Reshaping an antibody against a helix-turn-helix protein

The starting design is an antibody Fv that sits with its heavy-chain loops against a helix-turn-helix protein from Alphaproteobacteria, possibly one domain of a larger protein. Every structure here is predicted, and every verdict on binding is computed from those structures, not measured.

Target: MTPAEISEARRTLSLTQGQLAAVMGLRGPAAISEWESGKRSPDGRSVRLIEAYLAGYRPGDWPI

Starting design: VH: QVQLLESGGGLVQPGGSLRLSCAASGFTFRFYFMSWVRQAPGKGLEWVSGINGGGGKIYYADSVKGRFTISRDNSKNTLYLQMNSLRAEDTAVYYCARAGNTDLSDFRLSYWGQGTLVTVSS VL: QSVLTQPPSASGTPGQRVTISCSGSSSNIGRGYVSWYQQLPGTAPKLLIYKNNERPSGVPDRFSGSKSGTSASLAISGLQSEDEADYYCSAWDSSLNAGVFGGGTKLTVL

In silico complex, binder last:
Amino acid sequence: MTPAEISEARRTLSLTQGQLAAVMGLRGPAAISEWESGKRSPDGRSVRLIEAYLAGYRPGDWPI
Amino acid sequence: QVQLLESGGGLVQPGGSLRLSCAASGFTFRFYFMSWVRQAPGKGLEWVSGINGGGGKIYYADSVKGRFTISRDNSKNTLYLQMNSLRAEDTAVYYCARAGNTDLSDFRLSYWGQGTLVTVSS
Amino acid sequence: QSVLTQPPSASGTPGQRVTISCSGSSSNIGRGYVSWYQQLPGTAPKLLIYKNNERPSGVPDRFSGSKSGTSASLAISGLQSEDEADYYCSAWDSSLNAGVFGGGTKLTVL
């Protein structure tokens, strides 16, 4: 998943960087920002979790 | 640039079948909920069917349930509509449309193709 | 019959404000967001308003939307001749598990 694809995925989920970080169990938006800038790559588990969200999976803390 | 191009429309007799295709480009196709929307000549818009990015959630308007099947091939960036047991009232321009997000409570179709005409007539 | 109810027509003169209503139910407009579409003659529909009152990039701010209860309204201020088109409201219906549209409103600029 490329930096541009991560940004696209987040936007189609209608989440801010902070909201995506929260539902993924990350400490804050910095990890998402680094993925979207290409400074760091997400691990395979993070990619699979984003893909699960795109497929409709919603953890209990999903923002309304 | 987001592009959606429908094909496969034509003239068919009642009871016949057609398969529509929608070629998608300019975006990551597997990320998006996709819909078919139709418009009979001189009439309004009617939502027909929708499918989520992974293909695991599929929805139909009551008017087409049991006769139409939506599907997608994410390796080919293509959305399909298999239309069986066609009736005169299925005559319409069929549009392929991409949703703006995956949240159906925020239902919006952000990009549309130019449509393909299906005529069901004896 | 369309699930959402719109007046079949509306009209105004250049510079005026025109509103188009959209009436739904608790299973659609009462539960989620409304979107609006403009369809110019001979063309595909175009998203005009989403999330009740948000405009996509490129849509002039003279187009606005609102929602109250199970009803929604599209307003066009500073009416121009190029606004002559068909306008559709839309929402998701949780009872039907389907997208729904209004019957459309033909706007004439006099």

Residues are numbered sequentially along each chain. In CDR-H1, heavy-chain F31 lies against target M1, E5, E8, A9 and L54, while heavy-chain T28 and Y32 hydrogen-bond to target E8. In CDR-H2, heavy-chain N52 bonds to the backbone of target A55. CDR-H3 reaches target T12, S14 and R58. Each candidate is built on, and compared with, the incumbent, meaning the best design so far.

The first candidate carries heavy-chain G100T, at a CDR-H3 glycine that only grazes target T12. Predicted affinity is lower, and the starting design stays. The candidate cannot be placed reliably on the target, so contacts offer no explanation. Threonine branches close to the backbone and may distort the loop.

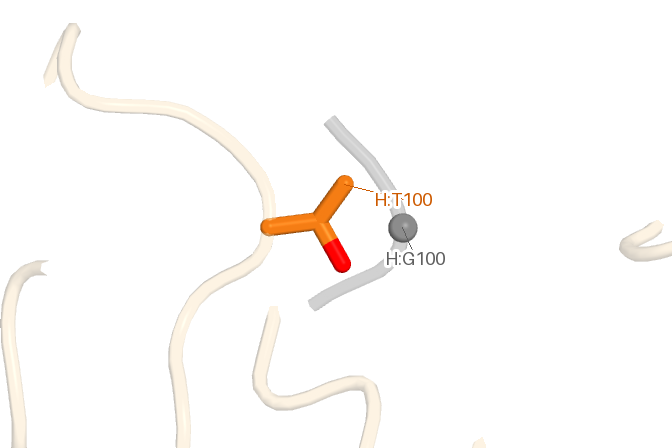
Heavy-chain G100T has no target residue near enough to draw; close-ups show the old side chain in gray, the new in orange and target residues in blue. The close-ups each come from a single predicted structure, whose polar contacts are dashed; some don't hold up in repeat predictions, and the text doesn't count them.

Next come heavy-chain R30G, N101R and T102G together. R30 brushes target E5 and E51, N101 rests on target T12 and hydrogen-bonds to S14, and T102 bonds to target R58 and, backbone to backbone, to T12. Predicted affinity is far lower, and the swaps are dropped. No trustworthy pose emerges. Disrupting the CDR-H3 hydrogen bonds is a plausible cause, but no single swap can be blamed.

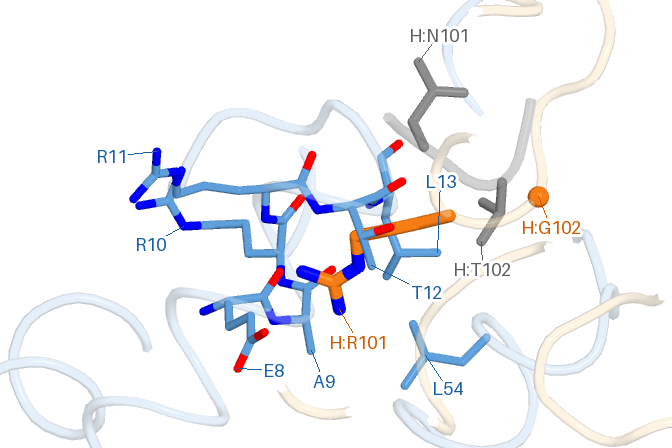
Heavy-chain N101R and T102G are laid onto the earlier design's pose, beside target residues including T12, L13 and L54.

Heavy-chain I58T changes a CDR-H2 residue with no lasting target contact. Predicted affinity is about the same, so the incumbent stays. Threonine does not engage the target either, which probably explains the indifference.

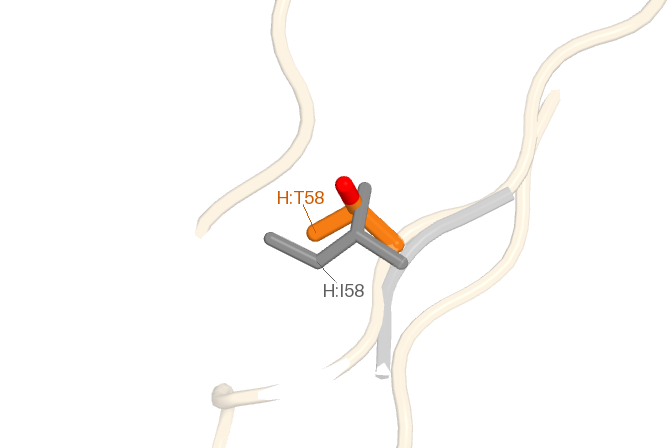
Heavy-chain I58T is shown, with no target residue close enough to draw.

Heavy-chain G100E returns to the glycine that grazes target T12. This candidate has higher predicted affinity and becomes the incumbent. Glutamate also just skims T12, and heavy-chain N101 loses its packing there, so the contacts do not explain the gain. An effect on loop shape or charge, one that threonine cannot supply, is possible.

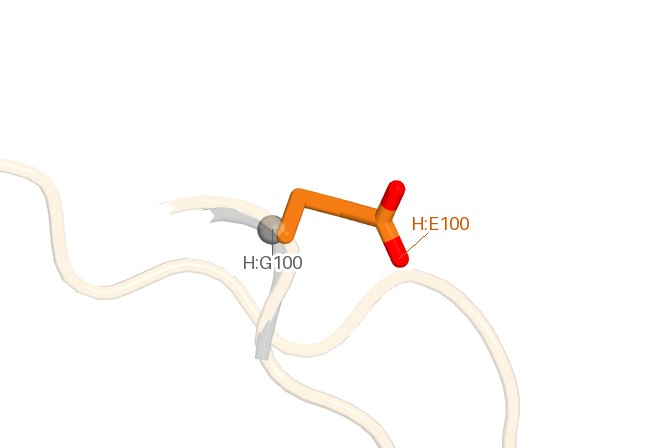
Heavy-chain G100E is shown, with no target residue within drawing range.

Next door, heavy-chain N101T replaces the asparagine that hydrogen-bonds to target S14. Predicted affinity is higher, and the swap is kept. Threonine preserves the S14 bond and adds a bond to the backbone of target T12, although heavy-chain T102 gives up some hydrogen bonding and packing with T12. The short hydroxyl side chain may be better placed for the polar groups where this target helix ends.

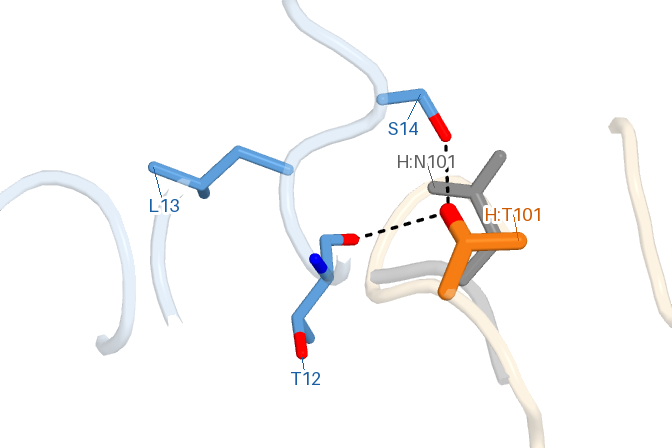
Heavy-chain N101T appears with target T12, L13 and S14.

Heavy-chain G56T adds a side chain at a CDR-H2 position that has no steady hold on the target. Predicted affinity hardly moves, and the incumbent stands. The threonine bonds to the backbone of target A55, while heavy-chain Y32 and T102 gain contacts with target T12. A new hydrogen bond may only repay the cost of displacing water.

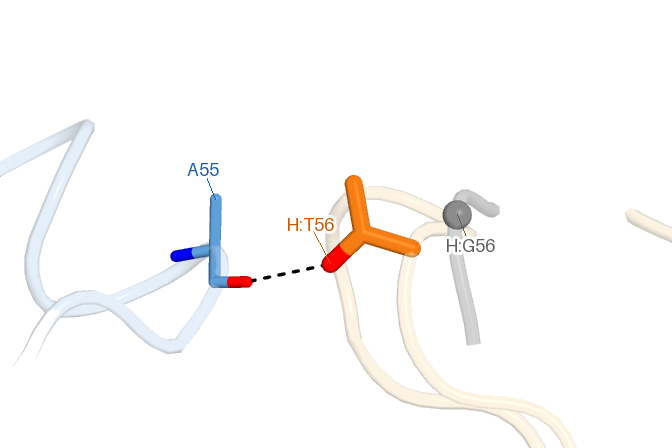
Heavy-chain G56T appears beside target A55.

Another candidate combines heavy-chain G54L, K57N and T102P. G54 has no regular contact, K57 brushes target A55, and T102 bonds to target R58 and the T12 backbone. The combination has lower predicted affinity and is set aside. The leucine and asparagine only graze A55, while proline trades the hydrogen bonds for packing on target L54. Proline has neither a backbone NH nor a hydroxyl, and that loss may outweigh new CDR-H1 contacts, including a salt bridge from heavy-chain R30 to target E5.

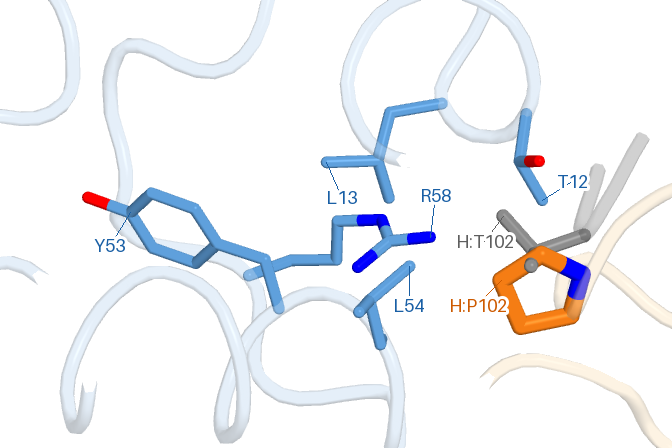
Heavy-chain T102P is shown with target T12, L13, Y53, L54 and R58.

Heavy-chain G53S, T101G and T102P follow. G53 has no persistent contact, T101 bonds to target T12 and S14, and T102 to target T12 and R58. Predicted affinity is essentially unchanged, and nothing carries forward. Serine bonds to the backbone of target L54 and A55, glycine only skims target T12, and proline lies against T12 and L13. The heavy-chain R30 salt bridge appears again, and heavy-chain N52 gains a bond to the A55 backbone. These gains may offset the bonds lost in CDR-H3.

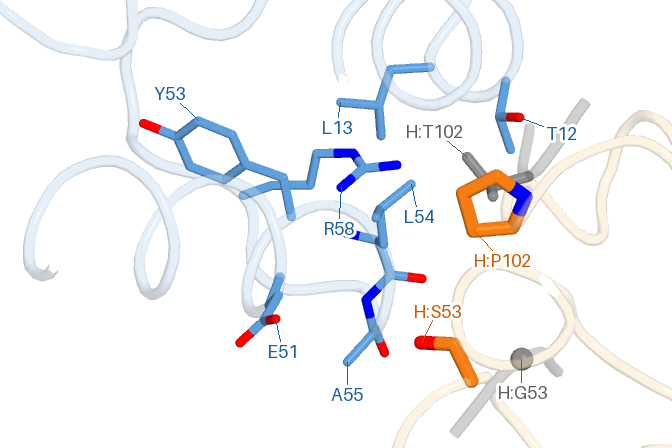
Heavy-chain T102P and G53S are shown with target residues including T12, L13, L54 and A55.

Heavy-chain T102P now comes alone, replacing the threonine bonded to target T12 and R58. Predicted affinity is lower, so the threonine stays. Proline rests on target T12 and L54, heavy-chain R30 pairs with target E5, and heavy-chain Y32 bonds to T12. In this setting, those contacts apparently fail to repay the lost hydrogen bonds.

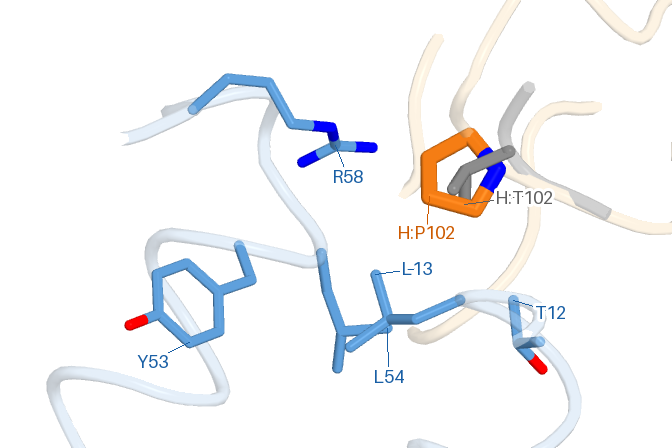
Heavy-chain T102P sits among target T12, L13, Y53, L54 and R58.

The next candidate joins heavy-chain G53S, G54L and T102P. Neither glycine holds the target steadily, while T102 has its bonds to target T12 and R58. Predicted affinity comes out higher, and all three swaps enter the incumbent. Serine bonds to the backbone of target L54 and A55, leucine lies against A55, and proline against target T12 and L54. CDR-H1 adds packing on target E5 and T12, plus the heavy-chain R30 salt bridge. Since proline alone is unfavorable, the CDR-H2 pair makes the difference here, probably by gripping the helix end at A55 with both polar and nonpolar contacts. Neither member of that pair is tested alone.

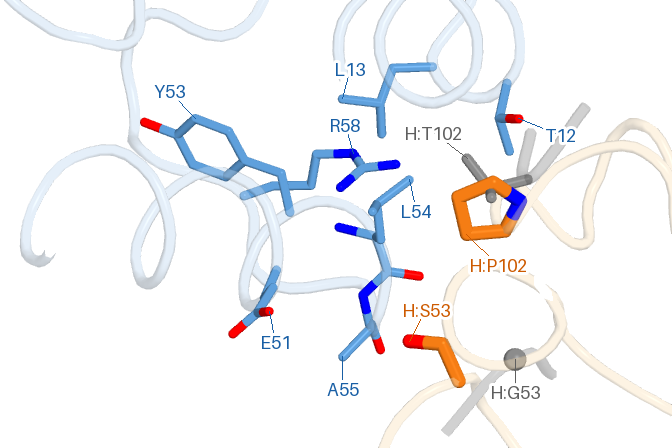
Heavy-chain T102P and G53S appear with target residues including T12, L54, A55 and R58.

Heavy-chain I58T and T101G then arrive with light-chain N97K. Of the old residues, only T101 reaches the target, now just grazing T12. The result is lower predicted affinity, and the incumbent holds. Glycine still grazes T12, the other two remain unengaged, and heavy-chain F33 gains packing on target A55. These contacts do not account for the decline, though glycine might loosen CDR-H3.

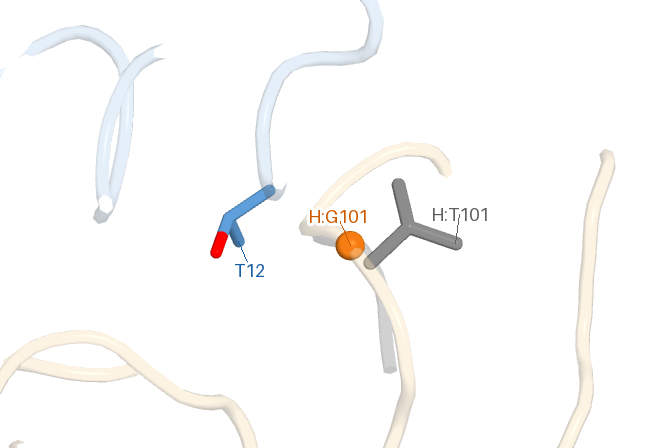
Heavy-chain T101G is shown beside target T12.

Heavy-chain Y32E replaces a tyrosine that hydrogen-bonds to target E8 and lies against E8 and T12. Predicted affinity is much lower, and the tyrosine is retained. Glutamate forms a salt bridge with target R11 and both bonds to and rests on T12, but it puts a negative charge close to E8. Heavy-chain T28 also loses its packing on target E5. Repulsion and the missing aromatic ring likely cost more than the salt bridge returns.

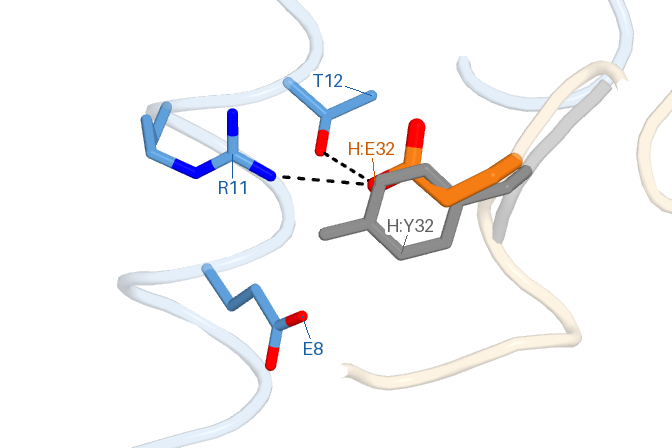
Heavy-chain Y32E is shown with target E8, R11 and T12.

Heavy-chain F27L, S53T and D103E span all three heavy-chain loops. F27 brushes target E8, S53 bonds to the backbone of target L54 and A55, and D103 grazes target R58. This candidate's predicted affinity is lower, and it is discarded. Leucine still brushes E8, glutamate gains a salt bridge to R58, and heavy-chain F33 meets A55. Threonine presses on target L54 and A55 but loses the bond to L54. Its extra methyl group may crowd the site, although the other swaps could contribute.

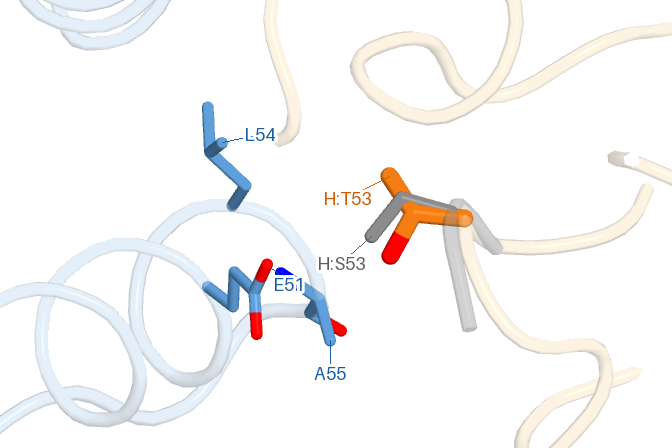
Heavy-chain S53T appears with target E51, L54 and A55.

Heavy-chain G56T and K57N are next combined with light-chain G32N. None of the old residues keeps a steady contact in the incumbent. Predicted affinity is higher, and all three are carried forward. The only new contact is a faint one between heavy-chain N57 and target A55, too little to explain the improvement. An indirect effect on loop conformation is possible, with no one swap earning the credit.

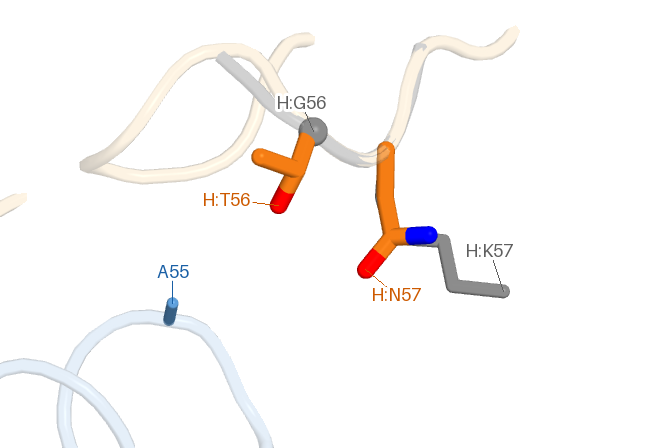
Heavy-chain K57N and G56T are shown near target A55.

Heavy-chain S53E replaces the serine bonded to the backbone of target L54 and A55. Predicted affinity ends up far lower, so serine stays. The candidate has no dependable pose. Glutamate is longer, charged and unable to donate a hydrogen bond to a backbone carbonyl, which probably makes it a poor match for this helix end, especially with target E51 nearby.

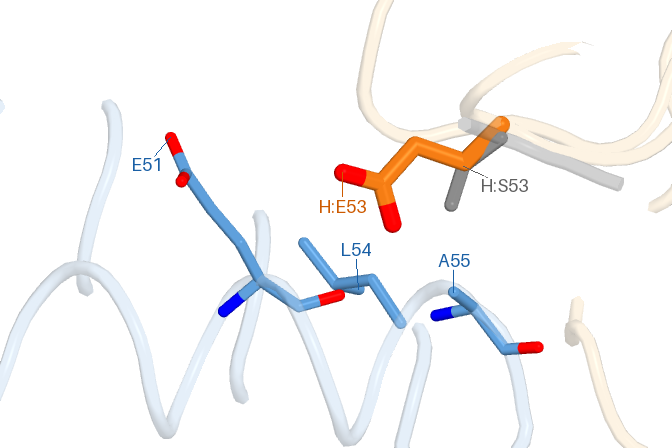
Heavy-chain S53E is shown with target E51, L54 and A55.

Heavy-chain S53Y, L54W and P102L enlarge three interface residues. The serine bonds to the backbone of target L54 and A55, the leucine rests on A55, and the proline on target T12 and L54. Predicted affinity is sharply lower, and the incumbent remains. Tyrosine replaces serine's bonds with packing, tryptophan stays on A55, and the new leucine keeps proline's partners while adding a backbone bond to T12. Heavy-chain T56 also bonds to A55. However, heavy-chain T28 and R30 lose their contacts with target E5, and heavy-chain Y32 its bond to T12. The combined bulk may shift CDR-H1 out of position.

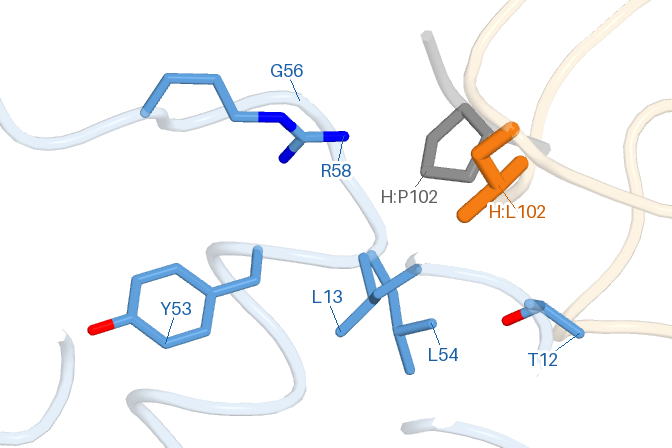
Heavy-chain P102L appears with target residues including T12, L13, L54 and R58.

The best design overall carries heavy-chain G53S, G54L, G56T, K57N, G100E, N101T and T102P, plus light-chain G32N. Its predicted affinity is far higher than that of the start, and its interface is modelled with confidence.

Final design: VH: QVQLLESGGGLVQPGGSLRLSCAASGFTFRFYFMSWVRQAPGKGLEWVSGINSLGTNIYYADSVKGRFTISRDNSKNTLYLQMNSLRAEDTAVYYCARAETPDLSDFRLSYWGQGTLVTVSS VL: QSVLTQPPSASGTPGQRVTISCSGSSSNIGRNYVSWYQQLPGTAPKLLIYKNNERPSGVPDRFSGSKSGTSASLAISGLQSEDEADYYCSAWDSSLNAGVFGGGTKLTVL

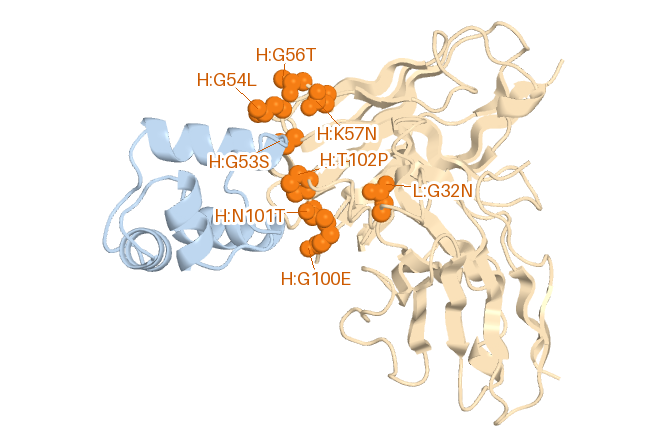
The final complex shows the target in pale blue and the binder in pale orange, with side chains that differ from the start as orange spheres.

The predictions favor a binder anchored through CDR-H1. Heavy-chain F31 spreads an aromatic ring over the patch around target A9 and L54, heavy-chain T28 and Y32 offer neutral hydrogen-bonding groups to target E8, and heavy-chain R30 supplies a positive charge for target E5. At the helix end formed by target L54 and A55, they favor small hydrogen-bond donors, heavy-chain N52 and S53, beside a nonpolar heavy-chain L54. Proline at heavy-chain 102 covers target T12 and L54, but is part of an improvement only alongside that serine and leucine. Glutamate at heavy-chain 100 and threonine at 101 are also preferred, though neither is a main contact in the final pose.

The predictions argue against negative charge at heavy-chain 32 or 53 and threonine at heavy-chain 100. Less certainly, because the swaps come in groups, they also argue against extra bulk across heavy-chain 53, 54 and 102.